Designing a small binder for response regulator MprA

This site on MprA, a response regulator from Planctomycetota, mixes nonpolar side chains with charged ones across helices and loops. A binder has to cover the greasy parts without stripping water from charges it cannot compensate. All structures and binding effects described here came from computer modelling, and none was measured.

The target sequence, possibly one domain of the protein, was: MSSGMTPVEEMVHRILVVEDDKDEAEFLKAFLNENKYTVEIAKDSGQAHVAFSMHLPDFVILDVILPNEVSGFEVCERMKKENPFIPVMMLTAIDMDDARSLASRVGADGYMTKPYDPEELLAQIHIIAEDVWKQRHLGTRPDTGEKVRFNCGECGKRLKVKASHRGRTLNCPRCGQPAVVPLHD

The starting design, a 71-residue minibinder, was: SRRERAKRFMRTLVRAFRSHADEDPQFAPFADISDEEMDELIEELAKYYDGPDEILTAFMKYRRERRARRQ

In the starting model, the binder's first helix lay across the target's Ile65, Phe73, Ile94, Met96 and Leu102. The following loop reached the target's Asp98 and Arg105, and the binder's third helix met Met96. Each design was compared with the baseline, the best design up to that point.

The first design, L13Y/R15N, had lower predicted affinity. The binder's Leu13 had rested against the target's Phe73, Ile94 and Met96, while Arg15 only grazed the target's Glu69. The variant could not be placed reliably. A bulky, hydroxyl-bearing ring may have suited that nonpolar patch poorly, but the two substitutions were not separated.

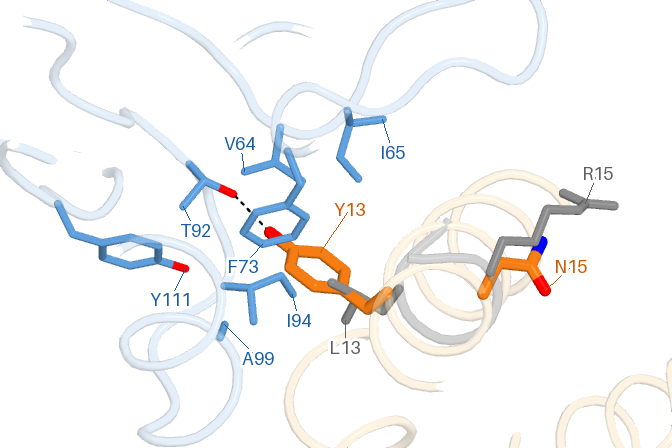
L13Y/R15N near the target's Phe73, Ile94 and Ala99, with old side chains in gray, new ones in orange and target residues in blue. In every panel, a dashed line is a polar contact in that particular model; only those that persist from model to model count as bonds in the text.

With A16R, predicted affinity fell sharply. The methyl group of the binder's Ala16 had touched the target's Phe73, and arginine left the complex without a dependable model. Probably a long, charged side chain could not be accommodated where the helix approached that ring.

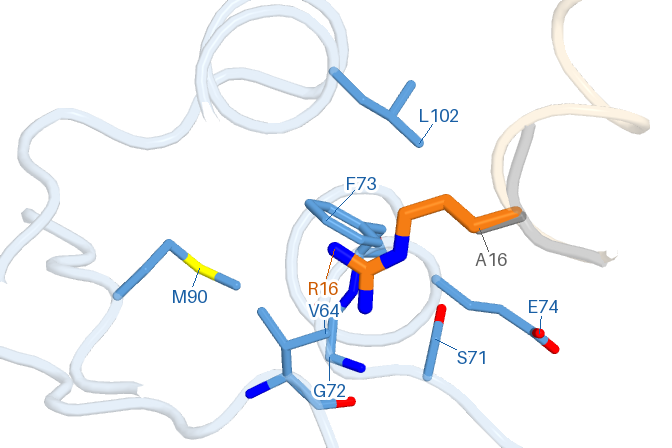
A16R laid onto the earlier pose, near the target's Ser71, Phe73, Glu74 and Leu102.

F17Y lowered predicted affinity. The binder's Phe17 had lain against the target's Asp98, Ala99 and Leu102, and the tyrosine variant had no convincing placement. Tyrosine adds only a hydroxyl, which may have lacked room or a hydrogen-bonding partner.

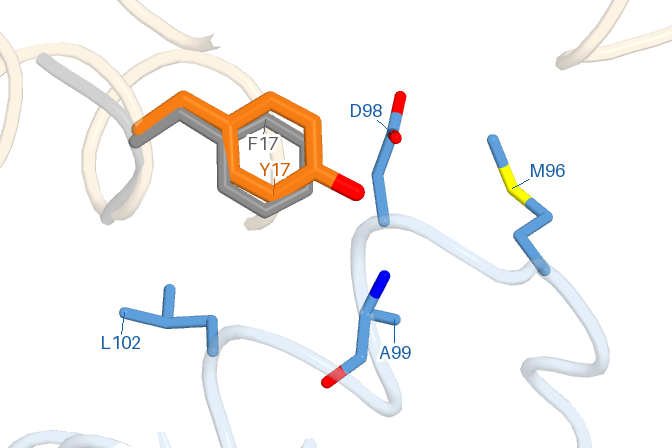
F17Y beside the target's Met96, Asp98, Ala99 and Leu102.

T12I raised predicted affinity and became the baseline. The binder's Thr12 had touched the target's Ile65 and Ser71; isoleucine kept both and also reached Glu69. It retains threonine's branched shape while trading the hydroxyl for hydrocarbon, plausibly a better match for Ile65.

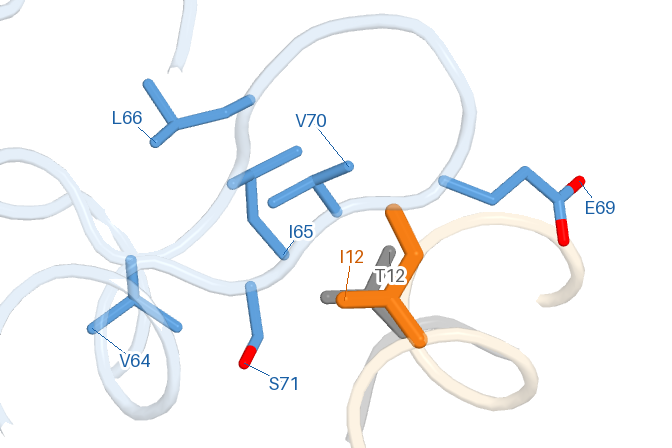
T12I beside the target's Ile65, Glu69 and Ser71.

Predicted affinity was higher with S19A/L56N, and both substitutions were carried forward. Binder position 19 had no persistent target contact as either residue. Leu56 had touched the target's Met96, and Asn56 kept that contact while meeting Asp97 and hydrogen bonding to its backbone. The binder also moved, gaining contacts with the target's Val64 and Ile94 but losing others, including Ala16 against Phe73. The new hydrogen bond was an attractive explanation, although alanine might also have steadied the first helix, and neither substitution was tested alone.

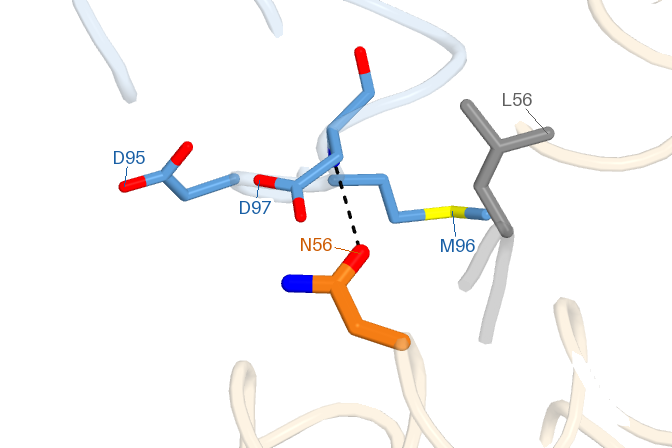
L56N near the target's Asp95, Met96 and Asp97, with the old binder laid onto the new pose.

L13V gave higher predicted affinity and joined the baseline. By then the binder's Leu13 was touching the target's Phe73, Met96, Ala99 and Leu102, whereas valine met Ile94 and Met96. The binder resettled, restoring Ala16 against Phe73 and Phe17 against Ala99, and bringing its Pro52 to Met96. The smaller side chain seemingly let its neighbours seat better, consistent with the lower predicted affinity of the design carrying tyrosine here.

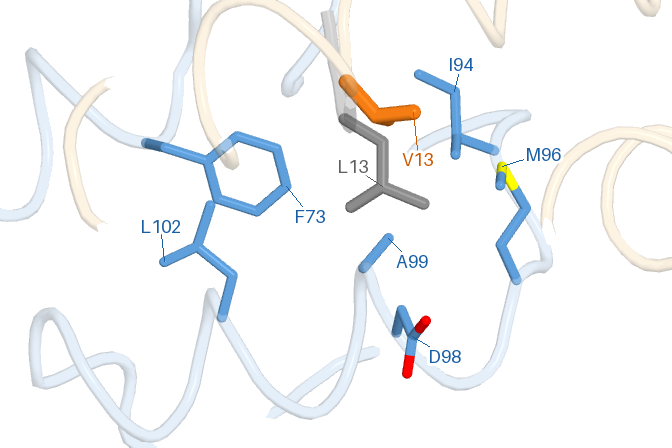
L13V among the target's Phe73, Ile94, Met96, Ala99 and Leu102.

For M60R, predicted affinity was lower. The binder's Met60 had only brushed the target's Asp98, while arginine formed a salt bridge with Asp97. However, the binder shifted, and despite new contacts by Ala6 and Phe9, Val13 left the target's Ile94 and Met96, and Ala16 left Phe73. The ion pair apparently did not repay the lost central packing.

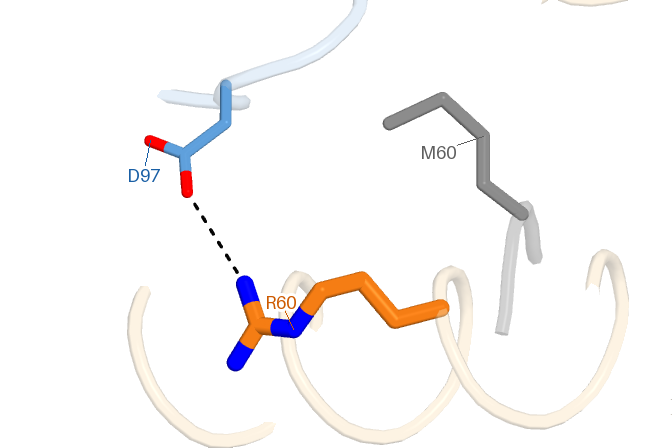
M60R near the target's Asp97, with the old binder laid onto the new pose.

A21G produced a large drop in predicted affinity. Neither residue held a contact with the target, yet the binder moved, and its Phe27, Pro52 and Asp53 lost interactions with the target's Asp98, Met96 and Asp97, respectively. Glycine favors helices much less than alanine does, so it may have loosened the first helix and the loop beyond.

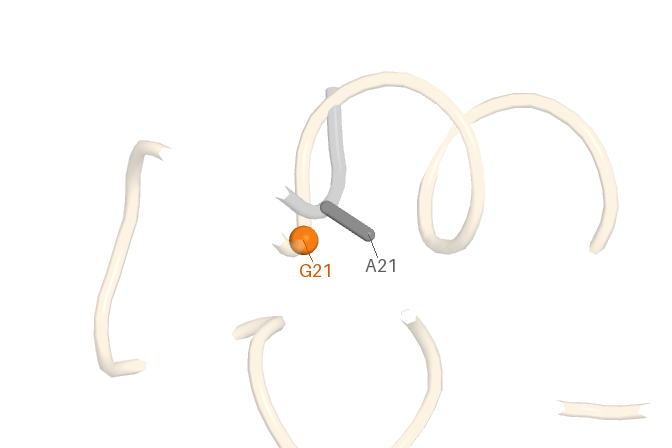
A21G, with no target residue close enough to be drawn.

R5K left predicted affinity essentially unchanged, and the baseline kept arginine. The binder's Arg5 had been at the margin of the target's Ala93, and lysine made no lasting contact. Exchanging one positive side chain for another at the rim seemed to matter little.

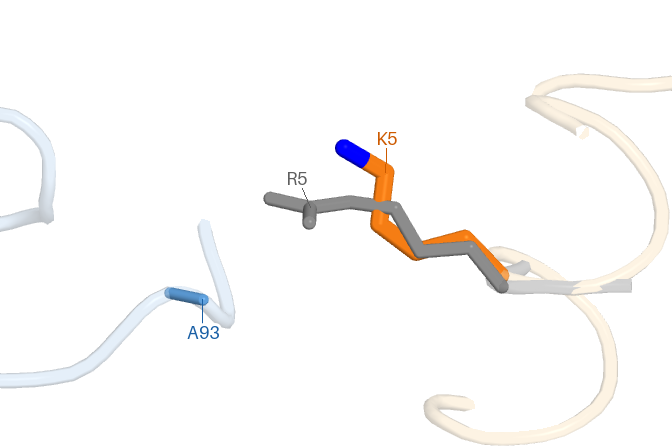
R5K near the target's Ala93.

Predicted affinity was much lower with R63V. Binder position 63 had no stable target contact before or after. Elsewhere, the binder's Met10 gained a contact with the target's Met96, but Phe27 left Asp98, and Asp53 lost both Met96 and its hydrogen bond to the Asp97 backbone. Direct contacts did not explain this; valine, a poorer helix former, may have disturbed the third helix.

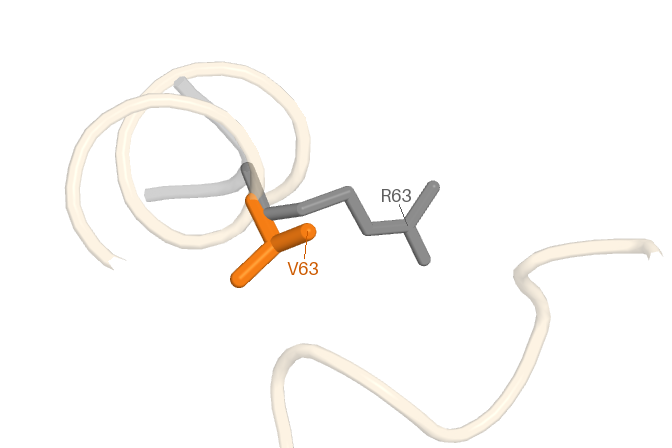
R63V, with the old binder laid onto the new pose and no target residue close enough to be drawn.

D53L cut predicted affinity steeply. The binder's Asp53 had touched the target's Met96 and hydrogen bonded to the Asp97 backbone, despite lying near that residue's negative charge. With leucine, no trustworthy complex emerged. Its side chain removes the repulsion but cannot hydrogen bond, suggesting that the polar interaction mattered more.

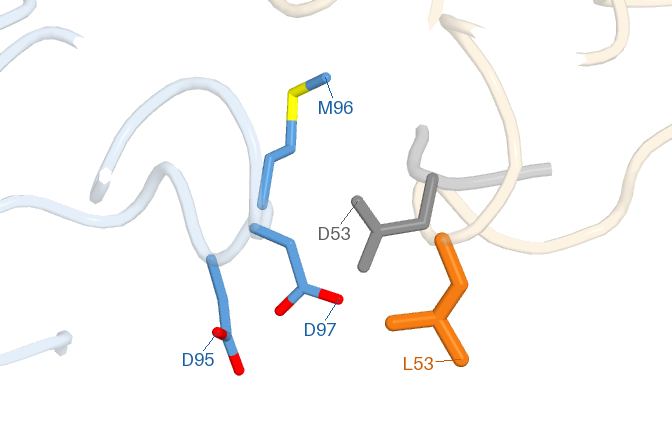
D53L laid onto the earlier pose, near the target's Asp95, Met96 and Asp97.

The I12Y design had far lower predicted affinity. The binder's Ile12 now touched only the target's Ile65, while tyrosine also reached Glu69 and Ser71 and hydrogen bonded to the Leu66 backbone. The binder shifted, forming new contacts but losing Phe9 against the target's Ala93, Val13 against Ile94 and Ala16 against Phe73. Taken with T12I, this suggested room for a compact nonpolar group, with a large ring displacing the helix.

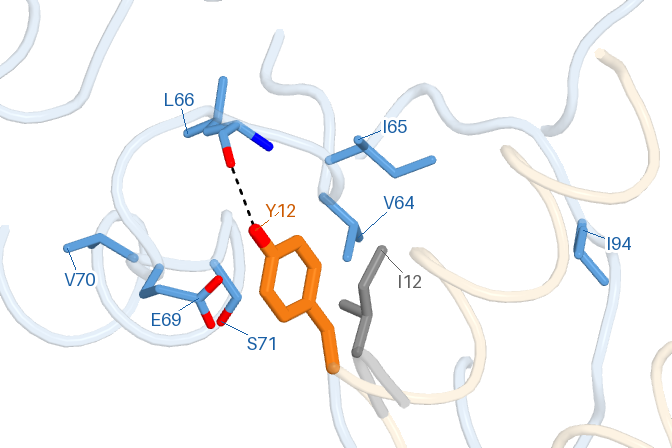
I12Y beside the target's Ile65, Leu66, Glu69 and Ser71.

With F27I, predicted affinity dropped a long way. The binder's Phe27 had covered the target's Asp98, Ser101 and Leu102, and isoleucine held none of them. The binder moved, its Arg5 forming a salt bridge with the target's Asp63, while Val13 and Ala16 lost their central contacts. The ring's reach was probably needed to anchor the loop.

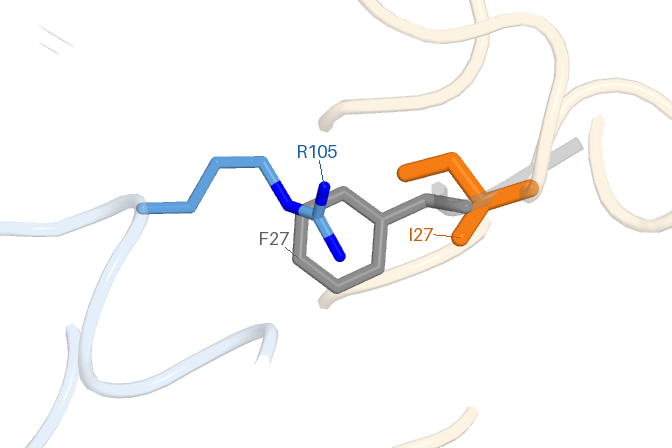
F27I near the target's Arg105, with the old binder laid onto the new pose.

F9A/F59L brought a large reduction in predicted affinity. The binder's Phe9 had spanned the target's Ile65, Ala93 and Ile94, but alanine retained only Ile65. Position 59 had no sustained target contact with either residue. Other contacts rearranged, with Val13 and Pro52 leaving the target's Met96. Losing the Phe9 ring was a likely cause, though F59L could have altered the binder's own packing.

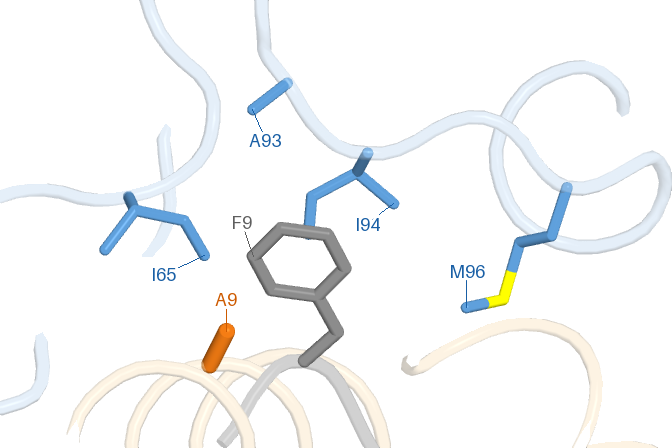
F9A near the target's Ile65, Ala93, Ile94 and Met96.

Predicted affinity fell greatly with N56D. In this baseline the binder's Asn56 touched the target's Met96 and hydrogen bonded to Asp98. Aspartate instead bonded to the Asp97 backbone, close to that residue's negative side chain, and the binder shifted, drawing Val13 off Ile94 and Met96. Since neutral leucine and asparagine had both been accommodated here, charge repulsion was the likely problem.

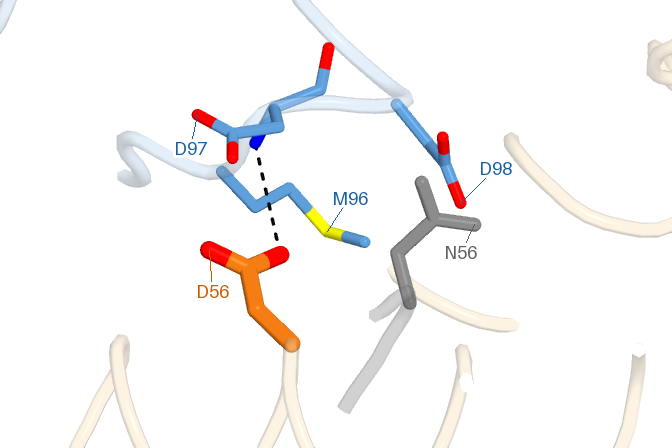
N56D near the target's Met96, Asp97 and Asp98, with the old binder laid onto the new pose.

F17I left predicted affinity far below the baseline. Isoleucine kept the binder's contacts with the target's Asp98 and Leu102 but missed Ala99. The binder's Gln26 and Phe27 also lost Asp98, and Asp53 lost Met96. Together with F17Y, this pointed to a space suited to an unsubstituted aromatic ring.

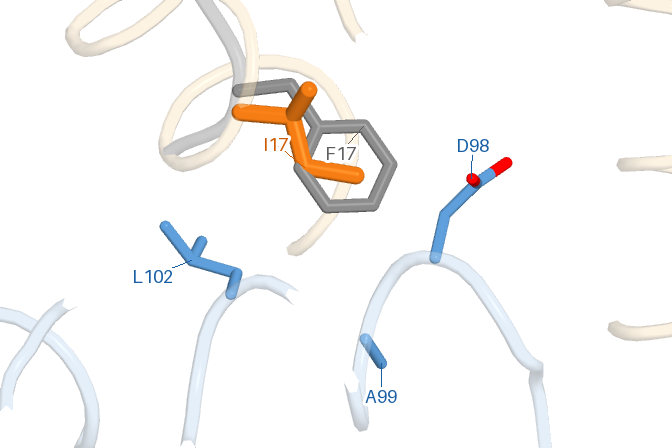
F17I beside the target's Asp98, Ala99 and Leu102.

For A16E, predicted affinity was much lower. Where the binder's Ala16 had met only the target's Phe73, glutamate also touched Leu102 and Ser71, hydrogen bonding to the latter, but came close to the negative Glu74. Repulsion may have contributed, yet arginine had also fared badly here, so bulk or a buried charge of either sign was the likelier difficulty.

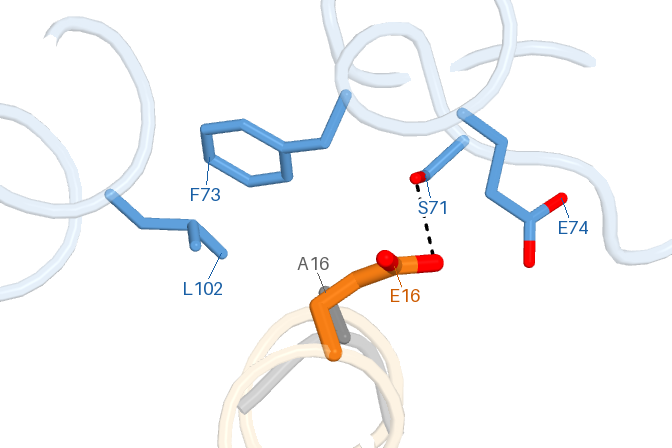
A16E beside the target's Ser71, Phe73, Glu74 and Leu102.

The best design overall carried T12I/L13V/S19A/L56N, with much higher predicted affinity than the start and a confidently modelled interface.

Its sequence was: SRRERAKRFMRIVVRAFRAHADEDPQFAPFADISDEEMDELIEELAKYYDGPDEINTAFMKYRRERRARRQ

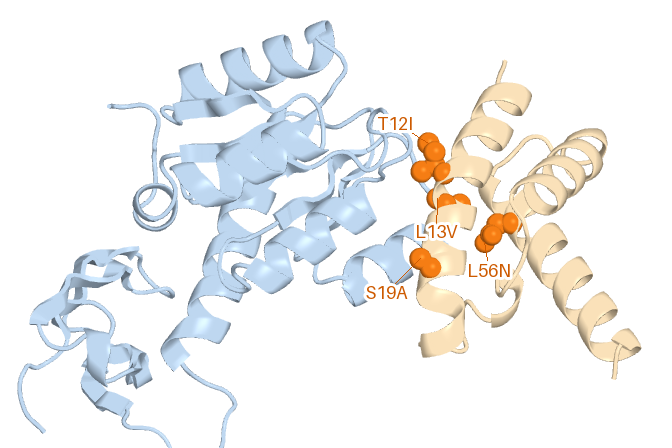
The whole final complex, with the target in pale blue, the binder in pale orange and side chains that differ from the start as orange spheres.

Against this target, the predictions favored a closely fitted nonpolar face on the binder's first helix: compact Ile12 against the target's Ile65, small Val13 against Ile94 and Met96, and tiny Ala16 against Phe73. Phenylalanine was preferred at binder positions 17 and 27, by the target's Asp98 and Leu102, and probably at position 9, over Ala93 and Ile94.

Around that face, the predictions favored polar groups: the binder's Asp53 bonding to the target's Asp97 backbone and neutral Asn56 bonding to Asp98. The binder's Asp24 paired with the target's Arg105, and Gln26 bonded to Asp98, Ser101 and Arg105, though neither binder position was varied. The predictions argued against large rings at binder positions 12 and probably 13, long charged side chains at 16, negative charge at 56, and poor helix formers at 21 and 63. An added salt bridge or hydrogen bond did not raise predicted affinity when the central packing was lost with it.